User: What is the target, and where does the binder sit on it?

Advisor: It is a Gcp-like domain-containing protein from Candidatus Woykebacteria, possibly just one domain of it. The site is a largely hydrophobic patch of helices and neighbouring loops, covered by two helices of a 63-residue minibinder.

User: Here is the target sequence: MRLFIDTAVAKKAVVSIFDGKKLIASEEASQPLVAIDKLLKKTSKKLEDFDEISSHPGPGSFTGLRVGTAVAMTLNFALGRKVEIPDLKYEWPPKKK

And here is the starting binder: QYRMILMTLDTLTKKLDGAMADKAAAGKATDERTGKYNLIKSYLQNVKADFEVALALFGDDDN

Predicted starting complex, target first:
């Protein structure tokens, strides 16, 4: 099973559990750690139950993508798993200038 | 928003440091694991520094 952290949309974290391509469960919160905690409690799972933890590589919010990447890297390290730093694809910010 | 992000980064830093300390206590602080710790720690510090500058310059909003 795979835990996926989606913070591509600013101020919103959507975390999901997948079995292959099948969505098993999902939760959201304004902060990714809160969303993860809600999802684990809702499904009675532990982080150790996932063989993969990954994050949305973009395109998306500069702020959101960096935070999601940081969460995934830290959790993978804590679980003794492979830590990868993806090449993030930020959305173009002409609408925010 | 910057303050919430900084709080998240502080929590992750504590988790990272605790995980490294646990691995060291278990005799699992290999050179490879220490290298990954330093890489992640640098990433967290760089992202944290960027948002600290943003908070200082612009105040706590989503600007």
């Amino acid at each position: 099973m795979r835990l996926f952290i989606d913070t591509a949309v600013a101020k919103k974290a959507v975390v999901s559990i997948f079995d292959g391509k099948k969505l098993i469960a999902s939760e959201e919160a304004s902060q990714p750690l809160v969303a993860i905690d809600k999802l684990l409690k809702k499904t009675s799972k532990k982080l150790e139950d996932f063989d993969e933890i990954s994050s949305h590589p973009g395109p998306g919010s500069f702020t959101g993508l960096r935070v999601g990447t940081a969460v995934a890297m830290t959790l993978n390290f804590a679980l003794g798993r492979k830590v990868e730093i993806p090449d993030l694809k930020y959305e173009w910010p002409p609408k925010k200038k | 928003q910057y303050r919430m992000i900084l709080m998240t980064l502080d929590t992750l830093t504590k988790k990272l440091d605790g995980a490294m300390a646990d691995k060291a206590a278990a005799g699992k602080a290999t050179d490879e694991r220490t290298g990954k710790y330093n890489l992640i720690k640098s990433y967290l510090q760089n992202v944290k520094a960027d948002f600290e500058v943003a908070l200082a310059l612009f105040g706590d909003d989503d600007n």

How do they fit together?

Advisor: All structures and changes in binding here are computed, not measured. On the binder's first helix, L12 nestles among target L33, A70, V71 and T74. Both binder helices surround target F77, and the second continues past target M73 to R66, which forms a salt bridge with binder D50.

User: With that design as the baseline, what does L16->W/N46->R do in the first round?

Advisor: It comes out far behind in the prediction. In the baseline, L16 on the first helix rests against target F77, while N46 on the second only grazes target R66. The variant has no reliable modelled placement, so its contacts are unknown. Tryptophan may be too bulky beside F77, but its effect cannot be separated from the arginine's.

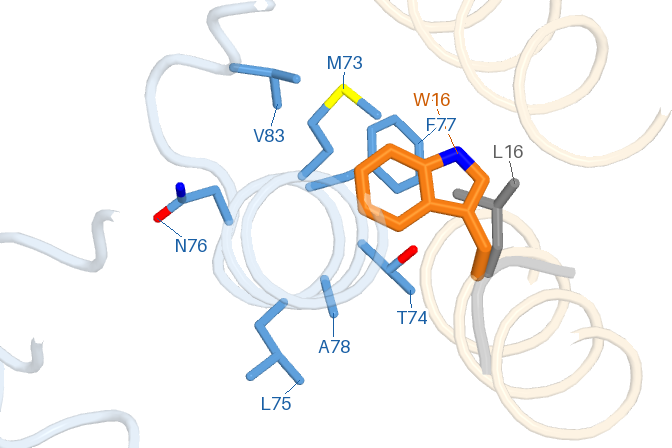
L16->W is overlaid on the baseline pose near target T74 and F77, with the old side chain gray, the new one orange and target residues blue. Only one of the repeated predictions is pictured each time, with dashes for its possible hydrogen bonds; the text counts only contacts that most of the models share.

User: What about I40->T/V47->L?

Advisor: This pair ranks better and becomes the baseline. Both positions are on the second helix. I40 touches target M73, F77 and V83, whereas the smaller threonine keeps only M73. Leucine at 47 meets target R66 as valine does, and its extra length may suit the arginine's hydrocarbon stem. Binder K36, L39 and Y43 gain contacts while L44 and D50 lose packing, suggesting that the helix settles differently. Neither replacement can take sole credit.

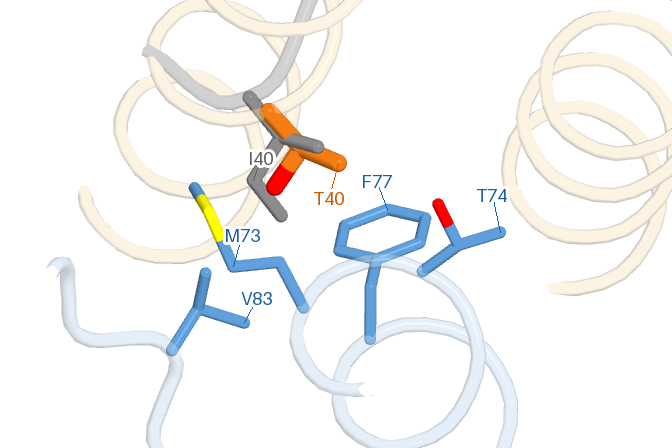
I40->T is shown with target M73, T74, F77 and V83.

User: How does Y43->L fare?

Advisor: It ranks worse, so tyrosine stays. From the second helix, Y43 spans target T69, A70, M73 and I85, but leucine reaches only T69 and A70. The broad aromatic ring probably bridges a surface that the shorter side chain cannot cover.

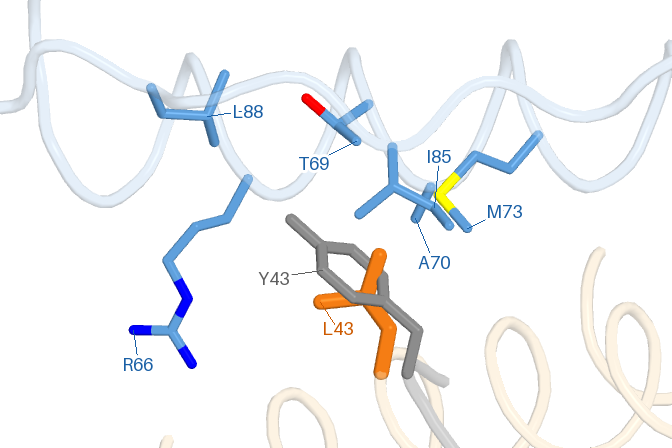
Y43->L appears among target T69, A70, M73 and I85.

User: And T11->W/L39->T?

Advisor: The prediction puts it about level with the baseline, which is kept. On the first helix, tryptophan at 11 leans on target L33 just as threonine does, finding no new partner for its bulk. On the second, shortening L39 keeps target I85 but gives up M73, while binder L44 regains target A70. These changes may be minor or may offset each other.

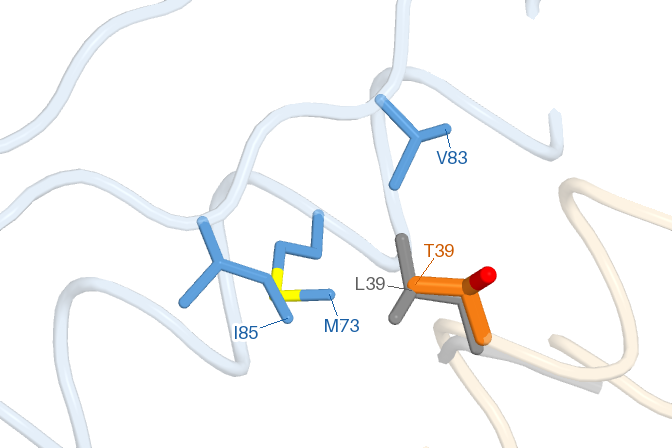
L39->T is drawn beside target M73, V83 and I85.

User: What happens with A19->W/Y43->M?

Advisor: The variant comes out behind in the prediction and is dropped. A19, on the first helix, lies against target F77 and A78, while tryptophan there meets T74 and A78. Methionine at 43 keeps target T69, A70 and M73 but exchanges I85 for R66. Binder I5 and K15 also lose their contacts with target V67 and T74, respectively. The tryptophan may displace the first helix, and losing the tyrosine ring may again be costly.

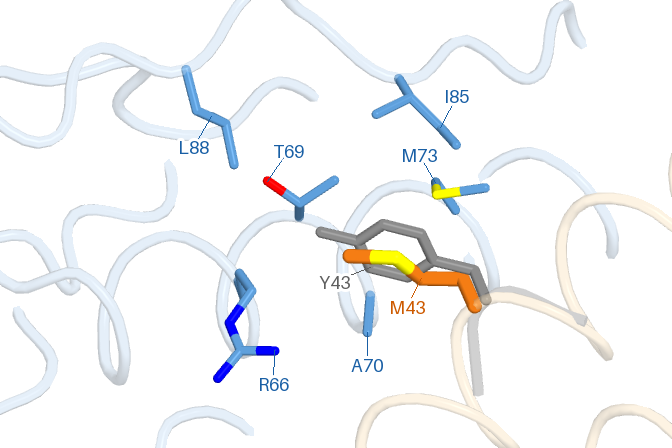
Y43->M is shown with target R66, T69, A70, M73 and I85.

User: What does L16->Y do alone?

Advisor: It ranks far worse, and leucine is retained. Where L16 sits against target F77, the tyrosine variant yields no trustworthy bound arrangement. This round isolates position 16, and together with the tryptophan result it suggests that a large aromatic side chain fits poorly here.

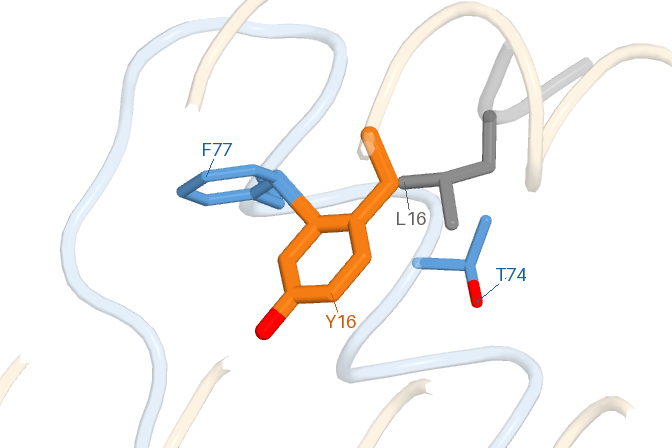
L16->Y appears next to target T74 and F77.

User: How about L12->H/F51->E?

Advisor: That falls far behind in the prediction, leaving the baseline unchanged. L12 occupies the patch formed by target L33, A70, V71 and T74, and F51 on the second helix touches target T63. The variant cannot be placed with confidence. A polar histidine in that mostly nonpolar patch is a plausible cause, though the glutamate may contribute.

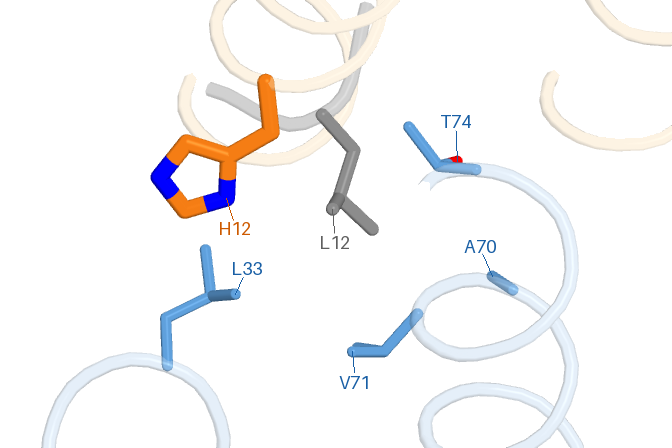
L12->H is overlaid on the baseline pose among target L33, A70, V71 and T74.

User: Where does K15->I/F51->V land?

Advisor: It comes out ahead in the prediction, and both replacements carry forward. On the first helix, K15 touches target T74 and L75, while isoleucine keeps just T74. Valine at 51 only brushes target T63, so the phenylalanine's fuller contact seems dispensable. Binder Y43 picks up target R66, and binder L47 picks up target V67. A smaller residue at 51 may let the second helix settle closer, or an uncharged one may suit 15.

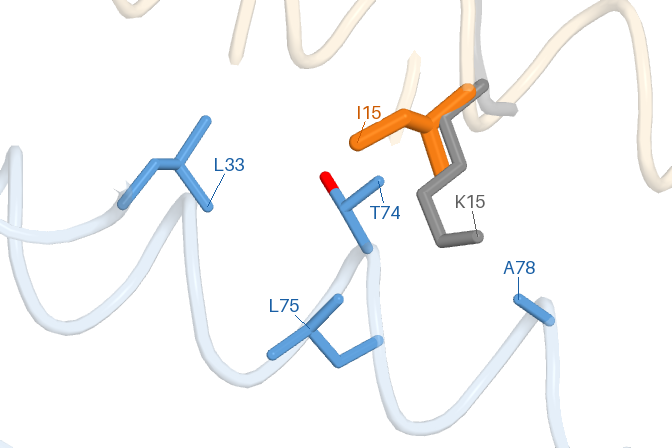
K15->I is drawn with target L33, T74, L75 and A78.

User: What is the result of R33->V?

Advisor: It ranks better and joins the baseline. Arginine and valine at this second-helix position both contact target F77. With valine present, binder K23 also lies against F77 and hydrogen-bonds to its backbone. Removing a long, positively charged neighbour plausibly lets that lysine approach.

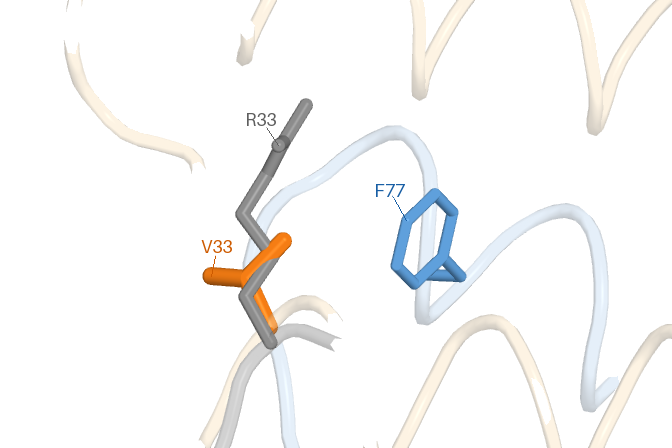
R33->V is shown beside target F77.

User: And L12->Q/V33->Y?

Advisor: This one ranks far worse, so neither is kept. Glutamine at 12 retains target L33, V71 and T74 and hydrogen-bonds to T74 and the V71 backbone, but loses A70. Tyrosine at 33 still meets target F77, yet binder K23 loses both its packing and its hydrogen bond there. The new bonds may not repay the cost of burying a polar amide, and the tyrosine may obstruct K23.

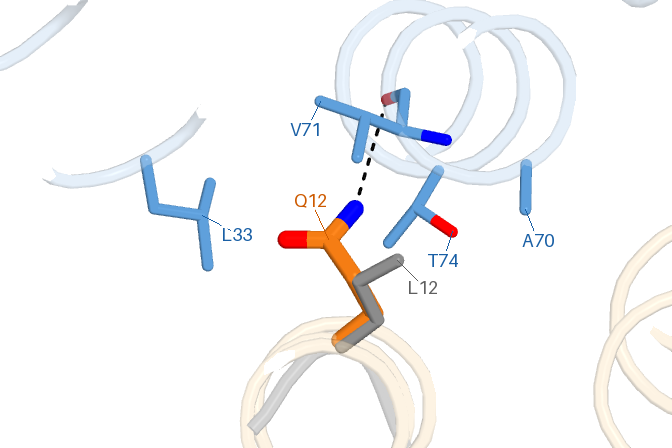
L12->Q appears among target L33, A70, V71 and T74.

User: What does N63->Y change?

Advisor: It ranks about the same, and the baseline stands. N63, at the end of the binder's tail, hardly reaches target K11. Tyrosine lies against target A10, K11 and T63 and hydrogen-bonds to the backbone of target G64. Those added contacts do not explain the level outcome.

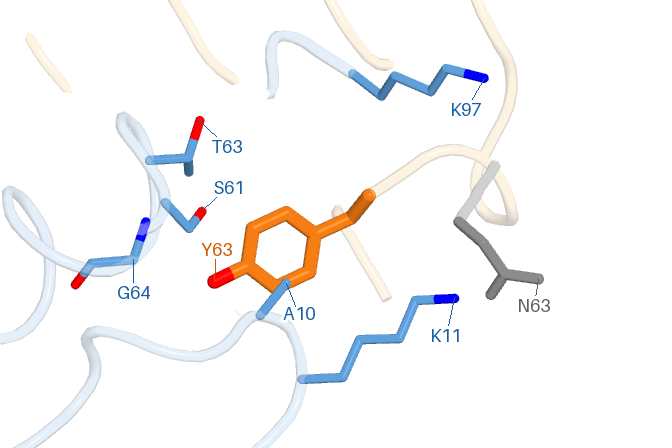
N63->Y is shown near target A10, K11, T63 and G64, with the old binder overlaid on the new pose.

User: How does Q1->L/N63->I compare?

Advisor: It comes out behind in the prediction and is set aside. At the binder's two ends, leucine keeps the glutamine's contact with target K11, and isoleucine settles against target A10 and K11. Binder M4 and L44 gain contacts too, so packing does not account for the decline. Hydrophobic side chains may be poorly suited to this pair of loop positions.

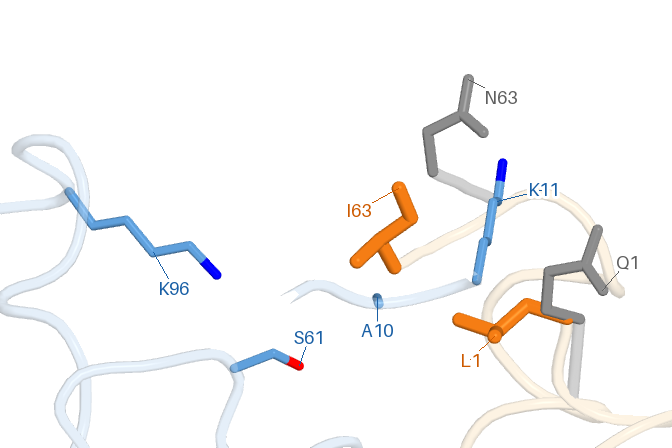
Q1->L/N63->I is drawn with target A10, K11, S61 and K96.

User: What about M20->L/L39->W?

Advisor: The pair ranks worse, so the baseline holds. Leucine at 20, on the first helix, preserves the contact with target F77. Tryptophan at 39 keeps target I85 but loses M73, and binder T40 parts from target T74. Gains elsewhere include a salt bridge from binder D62 to target K11. The large ring may disturb the second helix's fit, though this round does not isolate it.

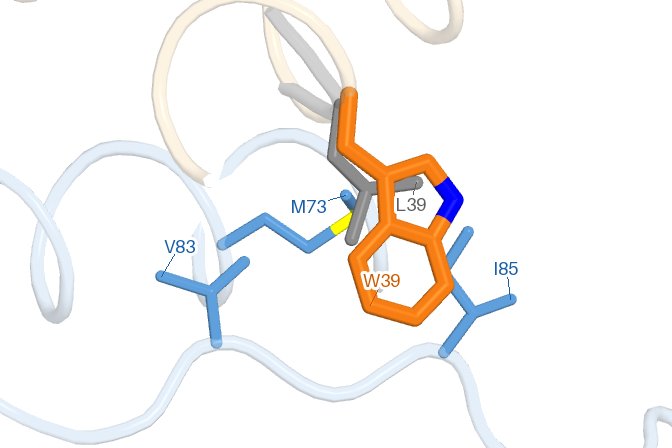
L39->W appears beside target M73, V83 and I85.

User: How does L9->V/L47->Q turn out?

Advisor: It trails the baseline in the prediction and is not adopted. L9, on the first helix, only skims target A70, and valine has no consistent contact. Glutamine at 47 keeps target R66 and V67 and adds a hydrogen bond to the backbone of target T63. A polar group may be unwelcome beside V67, or the smaller valine may loosen the binder's own core.

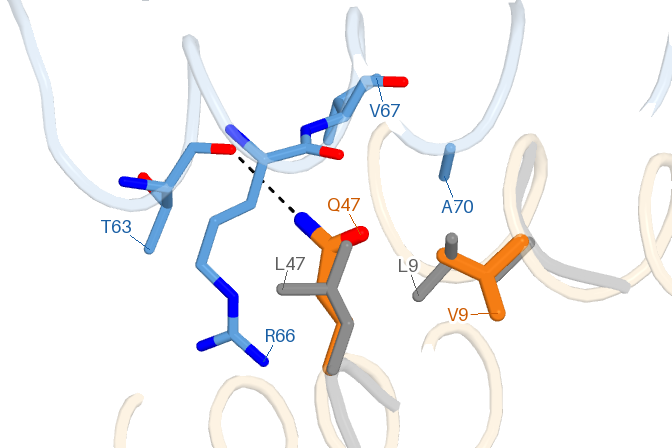
L9->V/L47->Q is shown with target T63, R66, V67 and A70.

User: And L16->Y/K36->L?

Advisor: The prediction places it far behind, and both are discarded. Tyrosine at 16 touches target T74 as well as F77. On the second helix, K36 lies against target F77 and V83 and hydrogen-bonds to the R81 backbone, whereas leucine retains only F77. Binder L39 and T40 lose target M73 and T74, respectively. Since the tyrosine alone already ranks far worse in an earlier baseline, the cost of replacing K36 is uncertain.

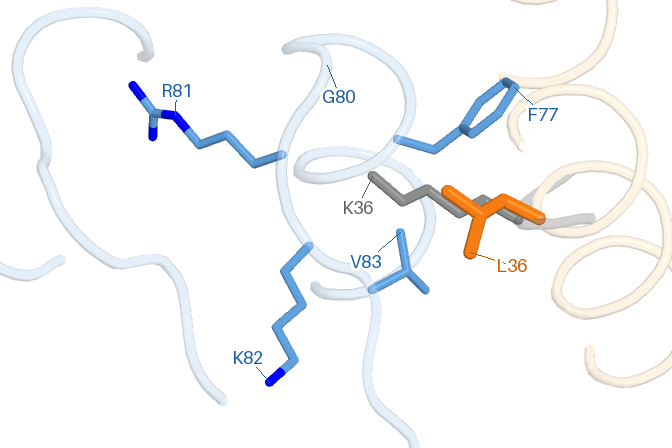
K36->L is drawn near target F77, R81 and V83.

User: What does I5->T do?

Advisor: It comes out about even in the prediction, and isoleucine remains. Early in the first helix, I5 rests on target V67, while threonine makes only glancing contact with target T63 and V67. Binder M4 gains target S30. The packing at position 5 apparently matters little or is easily compensated.

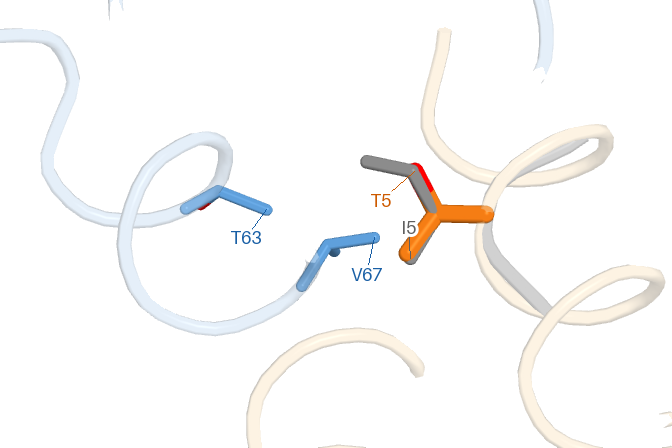
I5->T appears beside target T63 and V67.

User: Where does L47->E rank?

Advisor: It ranks worse, so leucine stays. Glutamate keeps target R66 and V67 and has a modelled hydrogen bond to the V67 backbone, but forms no salt bridge with the arginine. Binder T40 also loses target T74. Taken with the glutamine result, this suggests that position 47 prefers a nonpolar side chain despite the positive charge nearby.

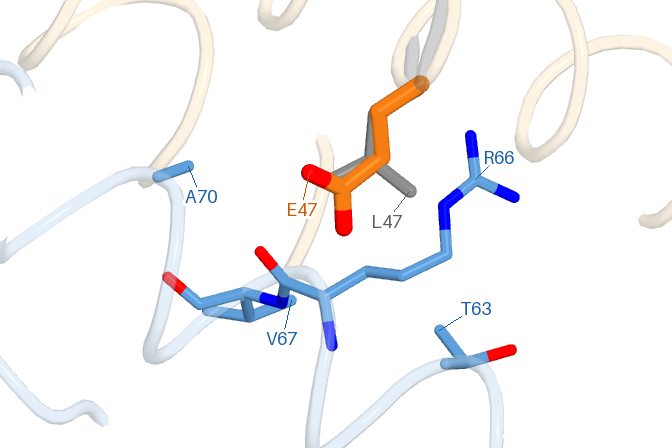
L47->E is shown among target T63, R66, V67 and A70.

User: What happens with Q1->S/A25->E?

Advisor: It comes out ahead in the prediction and becomes the baseline. Serine gives up the contact between binder Q1 and target K11, and position 25, on the first helix, has no lasting target contact with either side chain. The contacts do not explain the gain. An effect on the binder's helix stability or surface charge is possible, from either replacement.

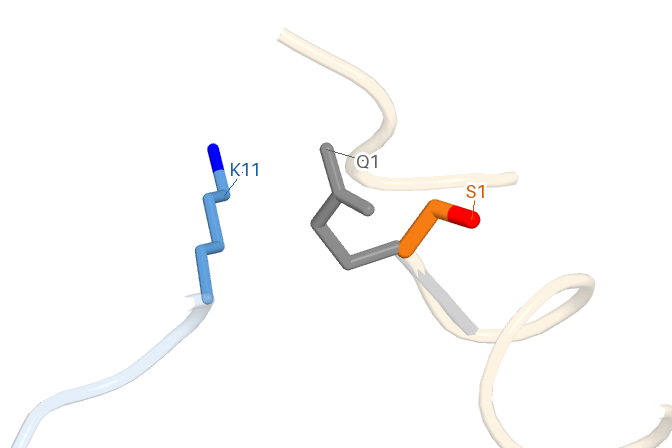
Q1->S is drawn with target K11.

User: Which design is best overall?

Advisor: The one carrying Q1->S/K15->I/A25->E/R33->V/I40->T/V47->L/F51->V. It ranks far better than the start, and its interface is predicted with confidence.

Its sequence is: SYRMILMTLDTLTKILDGAMADKAEAGKATDEVTGKYNLTKSYLQNLKADVEVALALFGDDDN

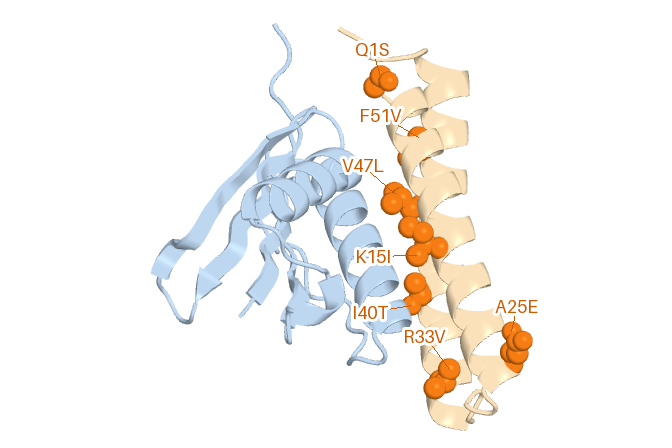
The whole final complex shows the target in pale blue and the binder in pale orange, with side chains that differ from the start as orange spheres.

User: So what does this target want from a binder?

Advisor: The predictions favor nonpolar side chains of the right size along both helices. Binder L12 covers target L33, A70, V71 and T74, and binder L16 adjoins target F77. Binder 43 does best with tyrosine, which reaches from target R66 to I85, and binder 47 with leucine against target R66 and V67. Around target F77, the favored arrangement has a compact valine at binder 33, with binder K23 and K36 hydrogen-bonding to the target backbone. Binder I15, T40, V51, S1 and E25 also belong to the best design, though each arrives as part of a pair.

The predictions argue against large aromatics at binder 16, aliphatic substitutes for the ring at 43, and polar or charged groups at 47. Polar residues at 12 also look unfavorable, although that evidence comes only from paired replacements. Extra contacts at the binder's ends bring no predicted benefit, and added hydrogen bonds appear to be no substitute for a close hydrophobic fit at the centre of the site.